# Reading the interface between a nanobody and a PaaI family thioesterase

The starting design is a nanobody that meets a bacterial PaaI family thioesterase with all three CDR loops. CDR2 lies against a largely helical surface, with CDR1 reaching a strand and CDR3 resting on a helix and nearby loops. All structures and outcomes here are computed predictions, with no experimental check.

Target sequence: MPRMTIADIEALMDRHFPDWRNFSTLEGLTDRELTLRMPFKTQLLRTGGTISGPAMMALADTAAYFMTLALAGPVPGAATANLDIHFLARPRPGDIIATARMLRLGRRLAVSTVELRSDGSEDVVAHATVTYALPSRDAAH

Starting nanobody: QLQLVESGGGLVQAGGSMRLSCAASRNIESYVMGWHRQAPGKQRELVAKIFRRFTYYADSVKGRFTISRDNTKNTVYLQMNSLKVEDTAVYYCAADLFTDDEEYWGQGTQVTVSS

Numbering runs sequentially along each chain, not by an antibody scheme. Binder residues F51, F54, Y56 and F98 gather around target F17, while binder R52 and R53 both pair with target D61. Each variant is built on the best design so far, called the reference, and every substitution is in the binder.

## CDR2 around target F17 and D61

The first variant combines E29R, F51N and R52K. Originally, E29 hydrogen-bonds to target T80, F51 lies against target F17 and Y65, and R52 forms a salt bridge with target D61. After these substitutions, the binder is predicted to bind far more loosely. It has no reliable placement on the target, and with three contact residues changed together, none can be singled out.

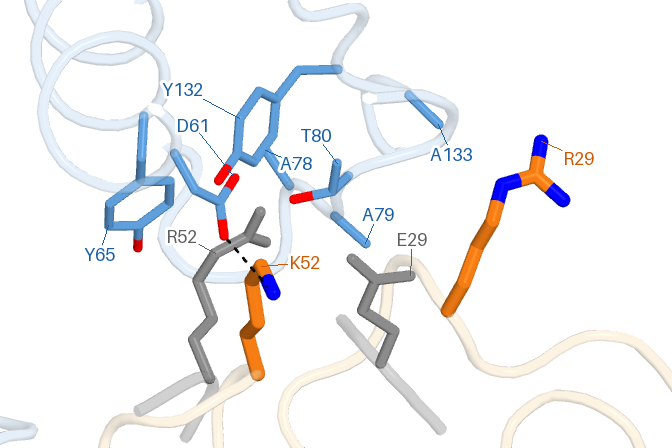
R52K and E29R near target D61, Y65, A79 and T80, with old side chains gray, new ones orange and target residues blue. Throughout, dashed lines are the polar contacts of just the one model drawn; some don't hold up in repeat predictions, and the text doesn't count them.

F51S alone replaces the ring that rests on target F17 and Y65. Relative to the reference, it makes the nanobody a much poorer binder in the prediction. No convincing complex emerges, probably because serine is too small and polar to cover those aromatic side chains.

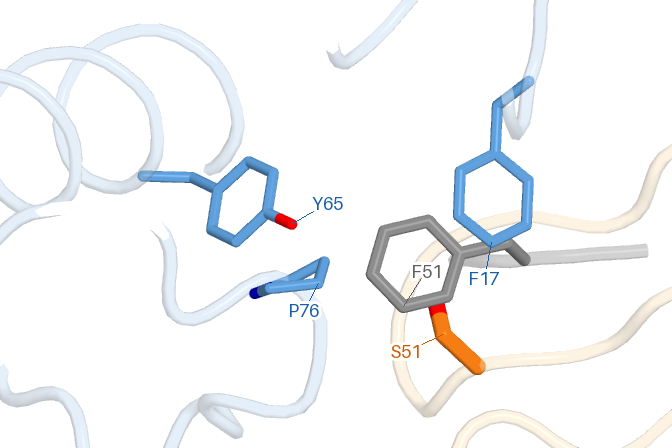
F51S beside target F17, Y65 and P76.

R52Y exchanges the arginine that pairs with target D61, leans on target Y65 and hydrogen-bonds to target T80. Predicted binding goes down sharply. The binder's position becomes uncertain, plausibly because tyrosine has no positive charge to offer the aspartate.

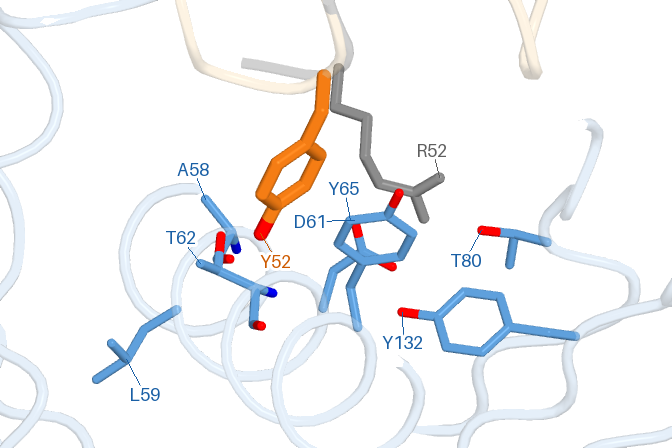
R52Y laid onto the reference pose, with target D61, Y65, T80 and Y132.

E29Y, K49Y and R53W put aromatics in place of three charged residues. E29 contacts target A79 and T80, K49 hydrogen-bonds to the backbone of target H16, and R53 meets target A58 and D61. After the change, the binder is expected to bind far more loosely. It finds no dependable pose, and either lost polar contacts or added bulk could be responsible.

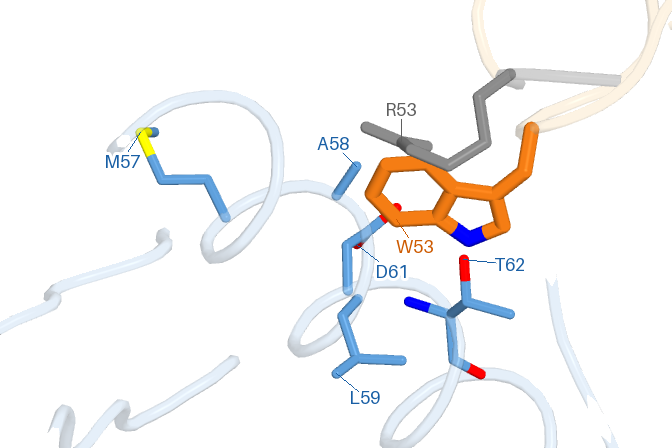
R53W laid onto the reference pose, near target A58, D61 and T62.

F54R changes a ring nestled against target M13, F17 and W20. Compared with the reference, this is predicted to be a far poorer binder. The complex is no longer well defined, likely because a charged side chain is costly to bury among nonpolar ones.

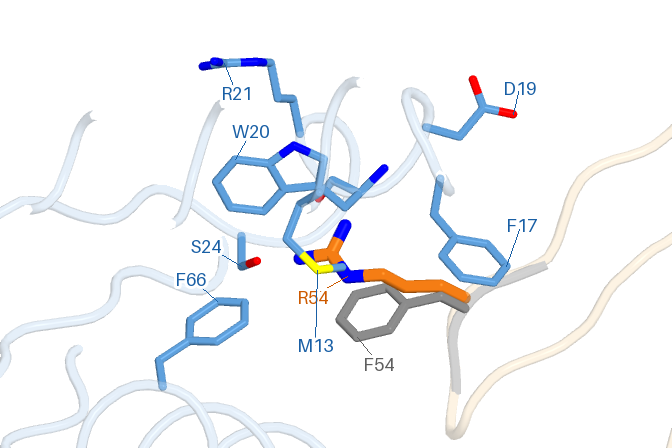
F54R laid onto the reference pose, among target M13, F17, W20 and F66.

N27T, F51L and Y56M come next. N27 only grazes target A79, F51 contacts target F17 and Y65, and Y56 also rests on target F17. Predicted binding goes up, and this variant becomes the reference. L51 stays on target F17, M56 brushes target H16, F17 and P18, and T27 has no consistent partner. Binder K49 also gains a hydrogen bond to target H16. Leucine seems to preserve the nonpolar cover that serine cannot, though the gain belongs to the three substitutions together.

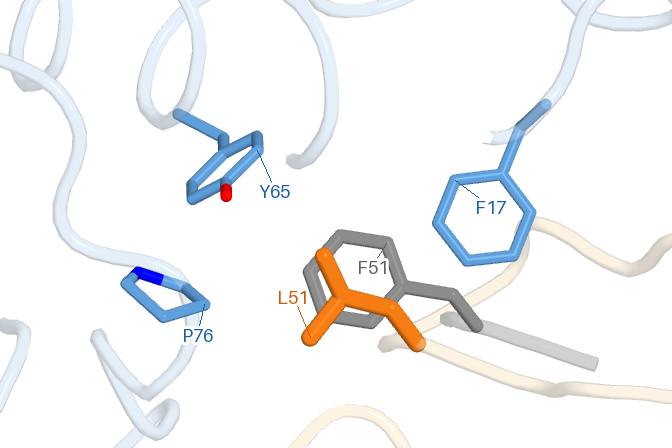
F51L beside target F17, Y65 and P76.

R53I replaces the arginine that touches target A58 and shares target D61 with binder R52. After this substitution, the binder is predicted to bind tighter, so I53 is carried forward. The isoleucine sits against target F23 and A58, and binder F54 now reaches target F23 too. Nonpolar packing is apparently worth more here than a second salt bridge to the same aspartate.

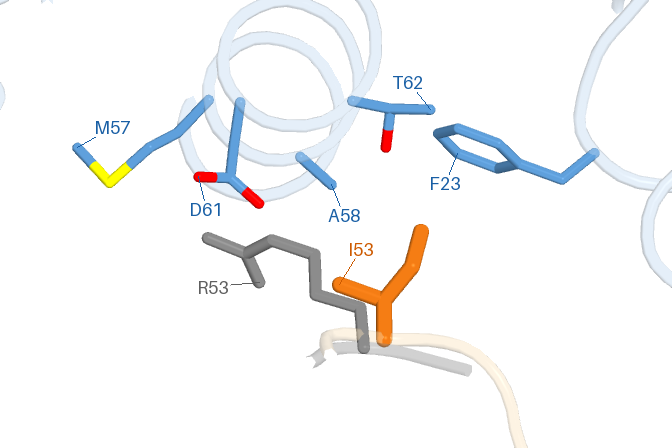
R53I with target F23, A58, D61 and T62.

L51Y changes a leucine that, in the current reference, touches both target F17 and Y65. Relative to that reference, the modelled result is a much poorer binder. Tyrosine keeps both partners and even hydrogen-bonds to target Y65, but CDR1 loses contacts, including the bond from binder S30 to the backbone of target V75. Other contacts are gained, so the explanation is uncertain, but the larger side chain may disturb how the neighboring loop sits.

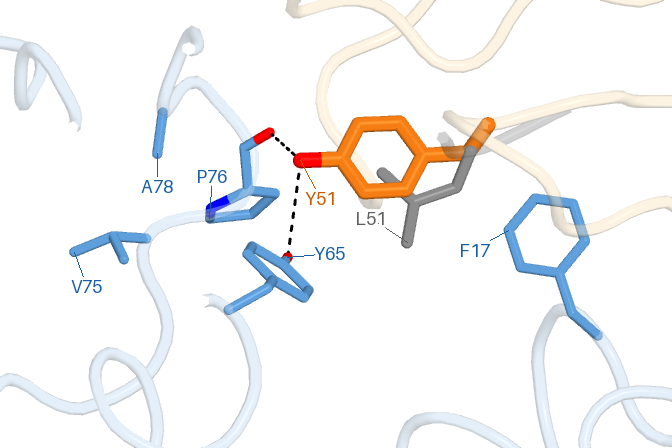
L51Y with target F17, Y65, V75 and A78.

## CDR1, CDR3 and the nonpolar pocket

S30L replaces a serine that hydrogen-bonds to the target backbone at V75 and G77 and touches target A78. Binding goes down in the prediction. Leucine finds target Y65 and A79 instead, while binder T27 loses target G77. A small polar residue probably suits this loop because it can satisfy backbone groups, as a hydrocarbon side chain cannot.

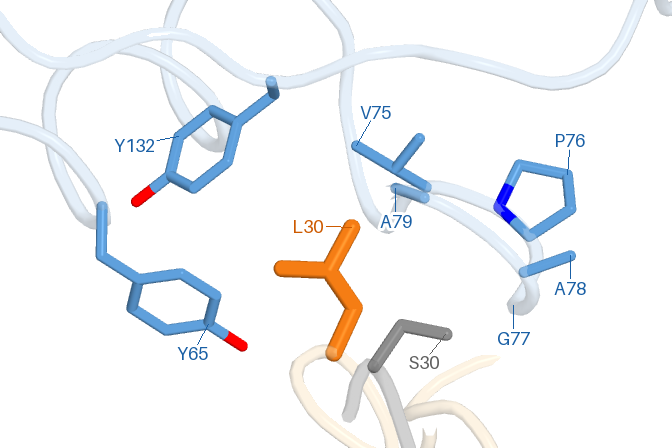
S30L near target Y65, V75, G77 and A79.

D100R reverses the charge of a CDR3 residue that only skims target R15. After the swap, the binder is expected to bind about as before, and the reference stays. R100 makes no lasting contact, while binder T99 gains target M4 and binder F98 loses target P74. The arginine can presumably point into solvent.

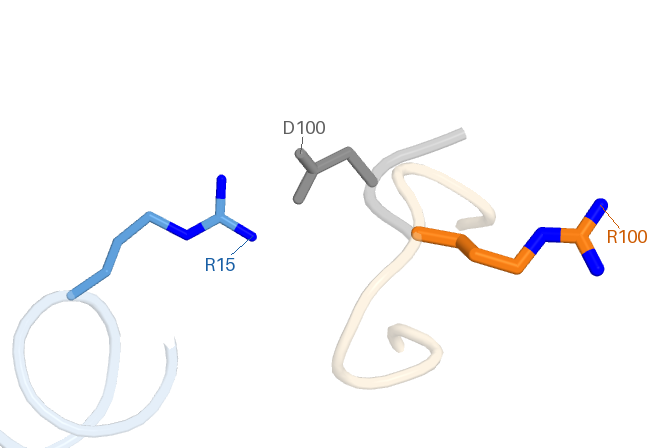
D100R beside target R15.

F54I alters a ring now surrounded by target M13, F17, W20, F23, T62 and F66. Against the reference, it gives a far poorer predicted binder. The nanobody cannot be placed with confidence. Since arginine and isoleucine both fare badly, the pocket seems to need the size and flat shape of phenylalanine as well as its nonpolar character.

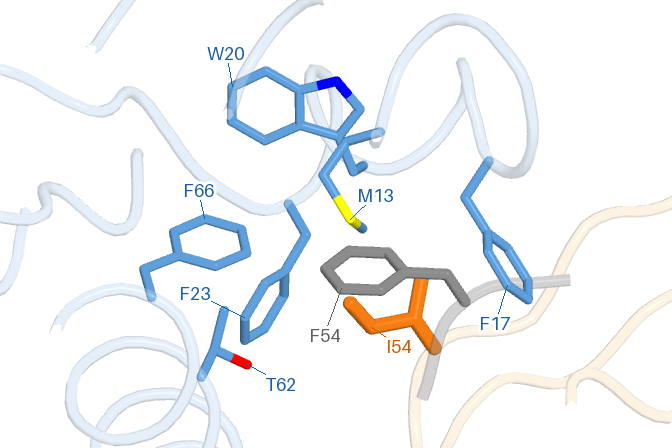
F54I among target M13, F17, W20, F23, T62 and F66.

D96E and F98L arrive together. D96 lightly touches target H16, and F98 lies against target L12, H16 and P74. Computed binding goes up, and both substitutions join the reference. E96 remains marginal, whereas L98 contacts target L12, M13, H16 and L69, and its backbone hydrogen-bonds to that histidine. Leucine may fit more closely against the helices, although neither substitution is tested alone.

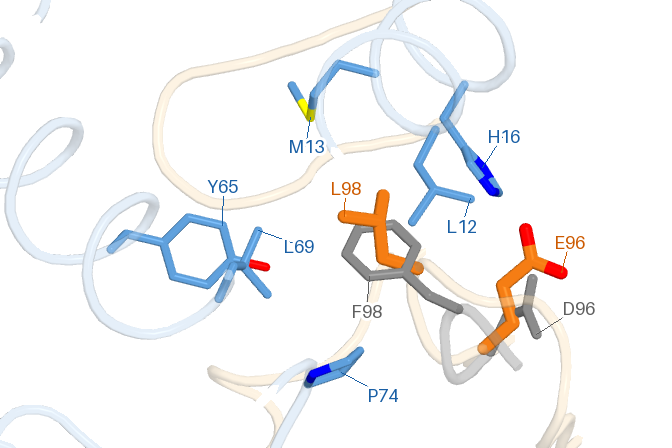
F98L and D96E with target L12, M13, H16, L69 and P74.

T99V and D100W change the adjoining positions. T99 rests on target P74, and in this reference D100 has a salt bridge to target R15 and a hydrogen bond to target H16. After these substitutions, the binder is predicted to bind more loosely. V99 touches target M4 and P74, W100 lies on target P76, and binder L98 loses target M13. The new packing may not repay the lost polar contacts, which D100 lacked when arginine was tolerated there, but valine could also contribute.

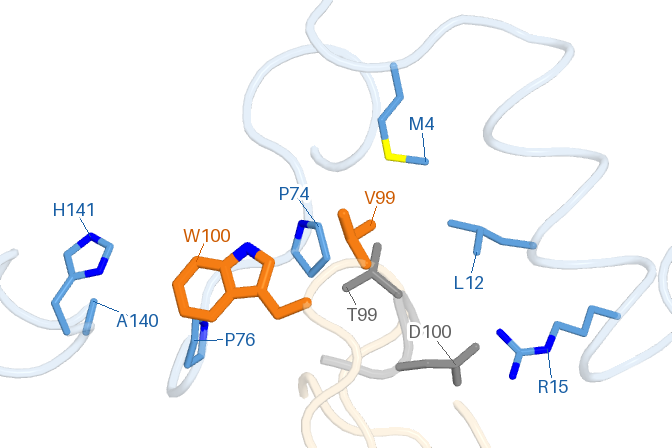
T99V and D100W near target M4, R15, P74 and P76.

## Binder position 51 and the interface rim

T27M, L51I and M56Y span two loops. T27 touches target G77, L51 touches target F17 and Y65, and M56 rests on target F17. Relative to the reference, the combination is predicted to be a much poorer binder. M27 meets target A79, Y56 covers target F17 and P18, and I51 keeps target F17 but not Y65. Isoleucine branches closer to the backbone than leucine and may fit less well, though the other substitutions could share the blame.

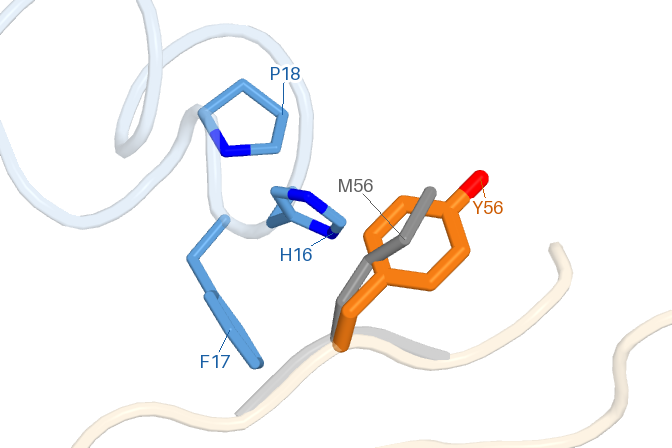
M56Y beside target H16, F17 and P18.

E29G, L51F and T99D involve all three loops. E29 hydrogen-bonds to target T80, L51 sits against target F17 and Y65, and T99 contacts target P74. Predicted binding drops steeply. F51 keeps both aromatic partners, but G29 and D99 hardly reach the target, the pose shifts, and binder S30 loses its bonds to the target backbone. Weaker CDR1 anchoring is one plausible cause, inseparable here from the larger ring and the new charge.

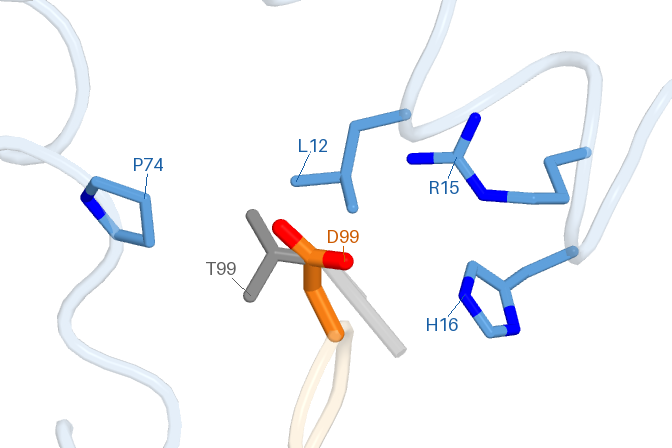
T99D near target L12, R15, H16 and P74.

## The whole interface

The best design overall carries N27T, F51L, R53I, Y56M, D96E and F98L, and is predicted to bind far better than the start.

Its sequence: QLQLVESGGGLVQAGGSMRLSCAASRTIESYVMGWHRQAPGKQRELVAKILRIFTMYADSVKGRFTISRDNTKNTVYLQMNSLKVEDTAVYYCAAELLTDDEEYWGQGTQVTVSS

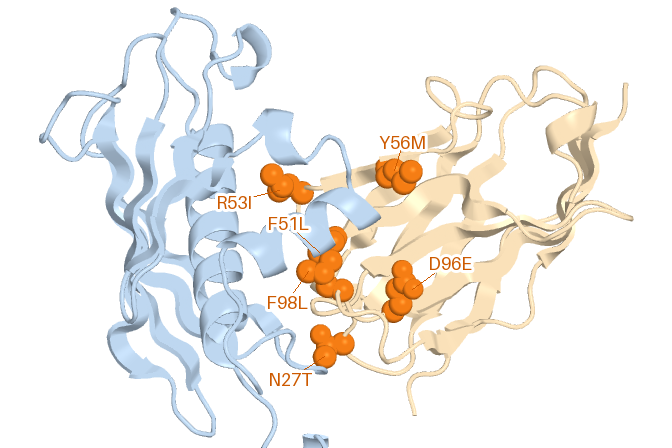
The whole final complex, with the target pale blue, the binder pale orange and side chains that differ from the start as orange spheres.

The predictions favor a nonpolar core with closely matched shapes. Binder F54 fills the pocket lined by target M13, F17, W20 and F23, leucine at binder 51 covers target F17 and Y65, and isoleucine at binder 53 meets target F23 and A58. Binder M56 and L98 extend this surface, though their support comes only from combined substitutions.

Around that core, the favored design keeps polar anchors: binder R52 pairs with target D61, binder E29 bonds to target T80, binder S30 to the backbone of target V75 and G77, and binder K49 to target H16. Single substitutions support R52 and S30 most directly. Binder D100 can pair with target R15, but its importance is less clear.

The predictions argue against serine or tyrosine at binder 51, arginine or isoleucine at 54, tyrosine at 52 and leucine at 30. They favor nonpolar side chains sized to each site, with the surrounding hydrogen bonds and the salt bridge from binder R52 left intact.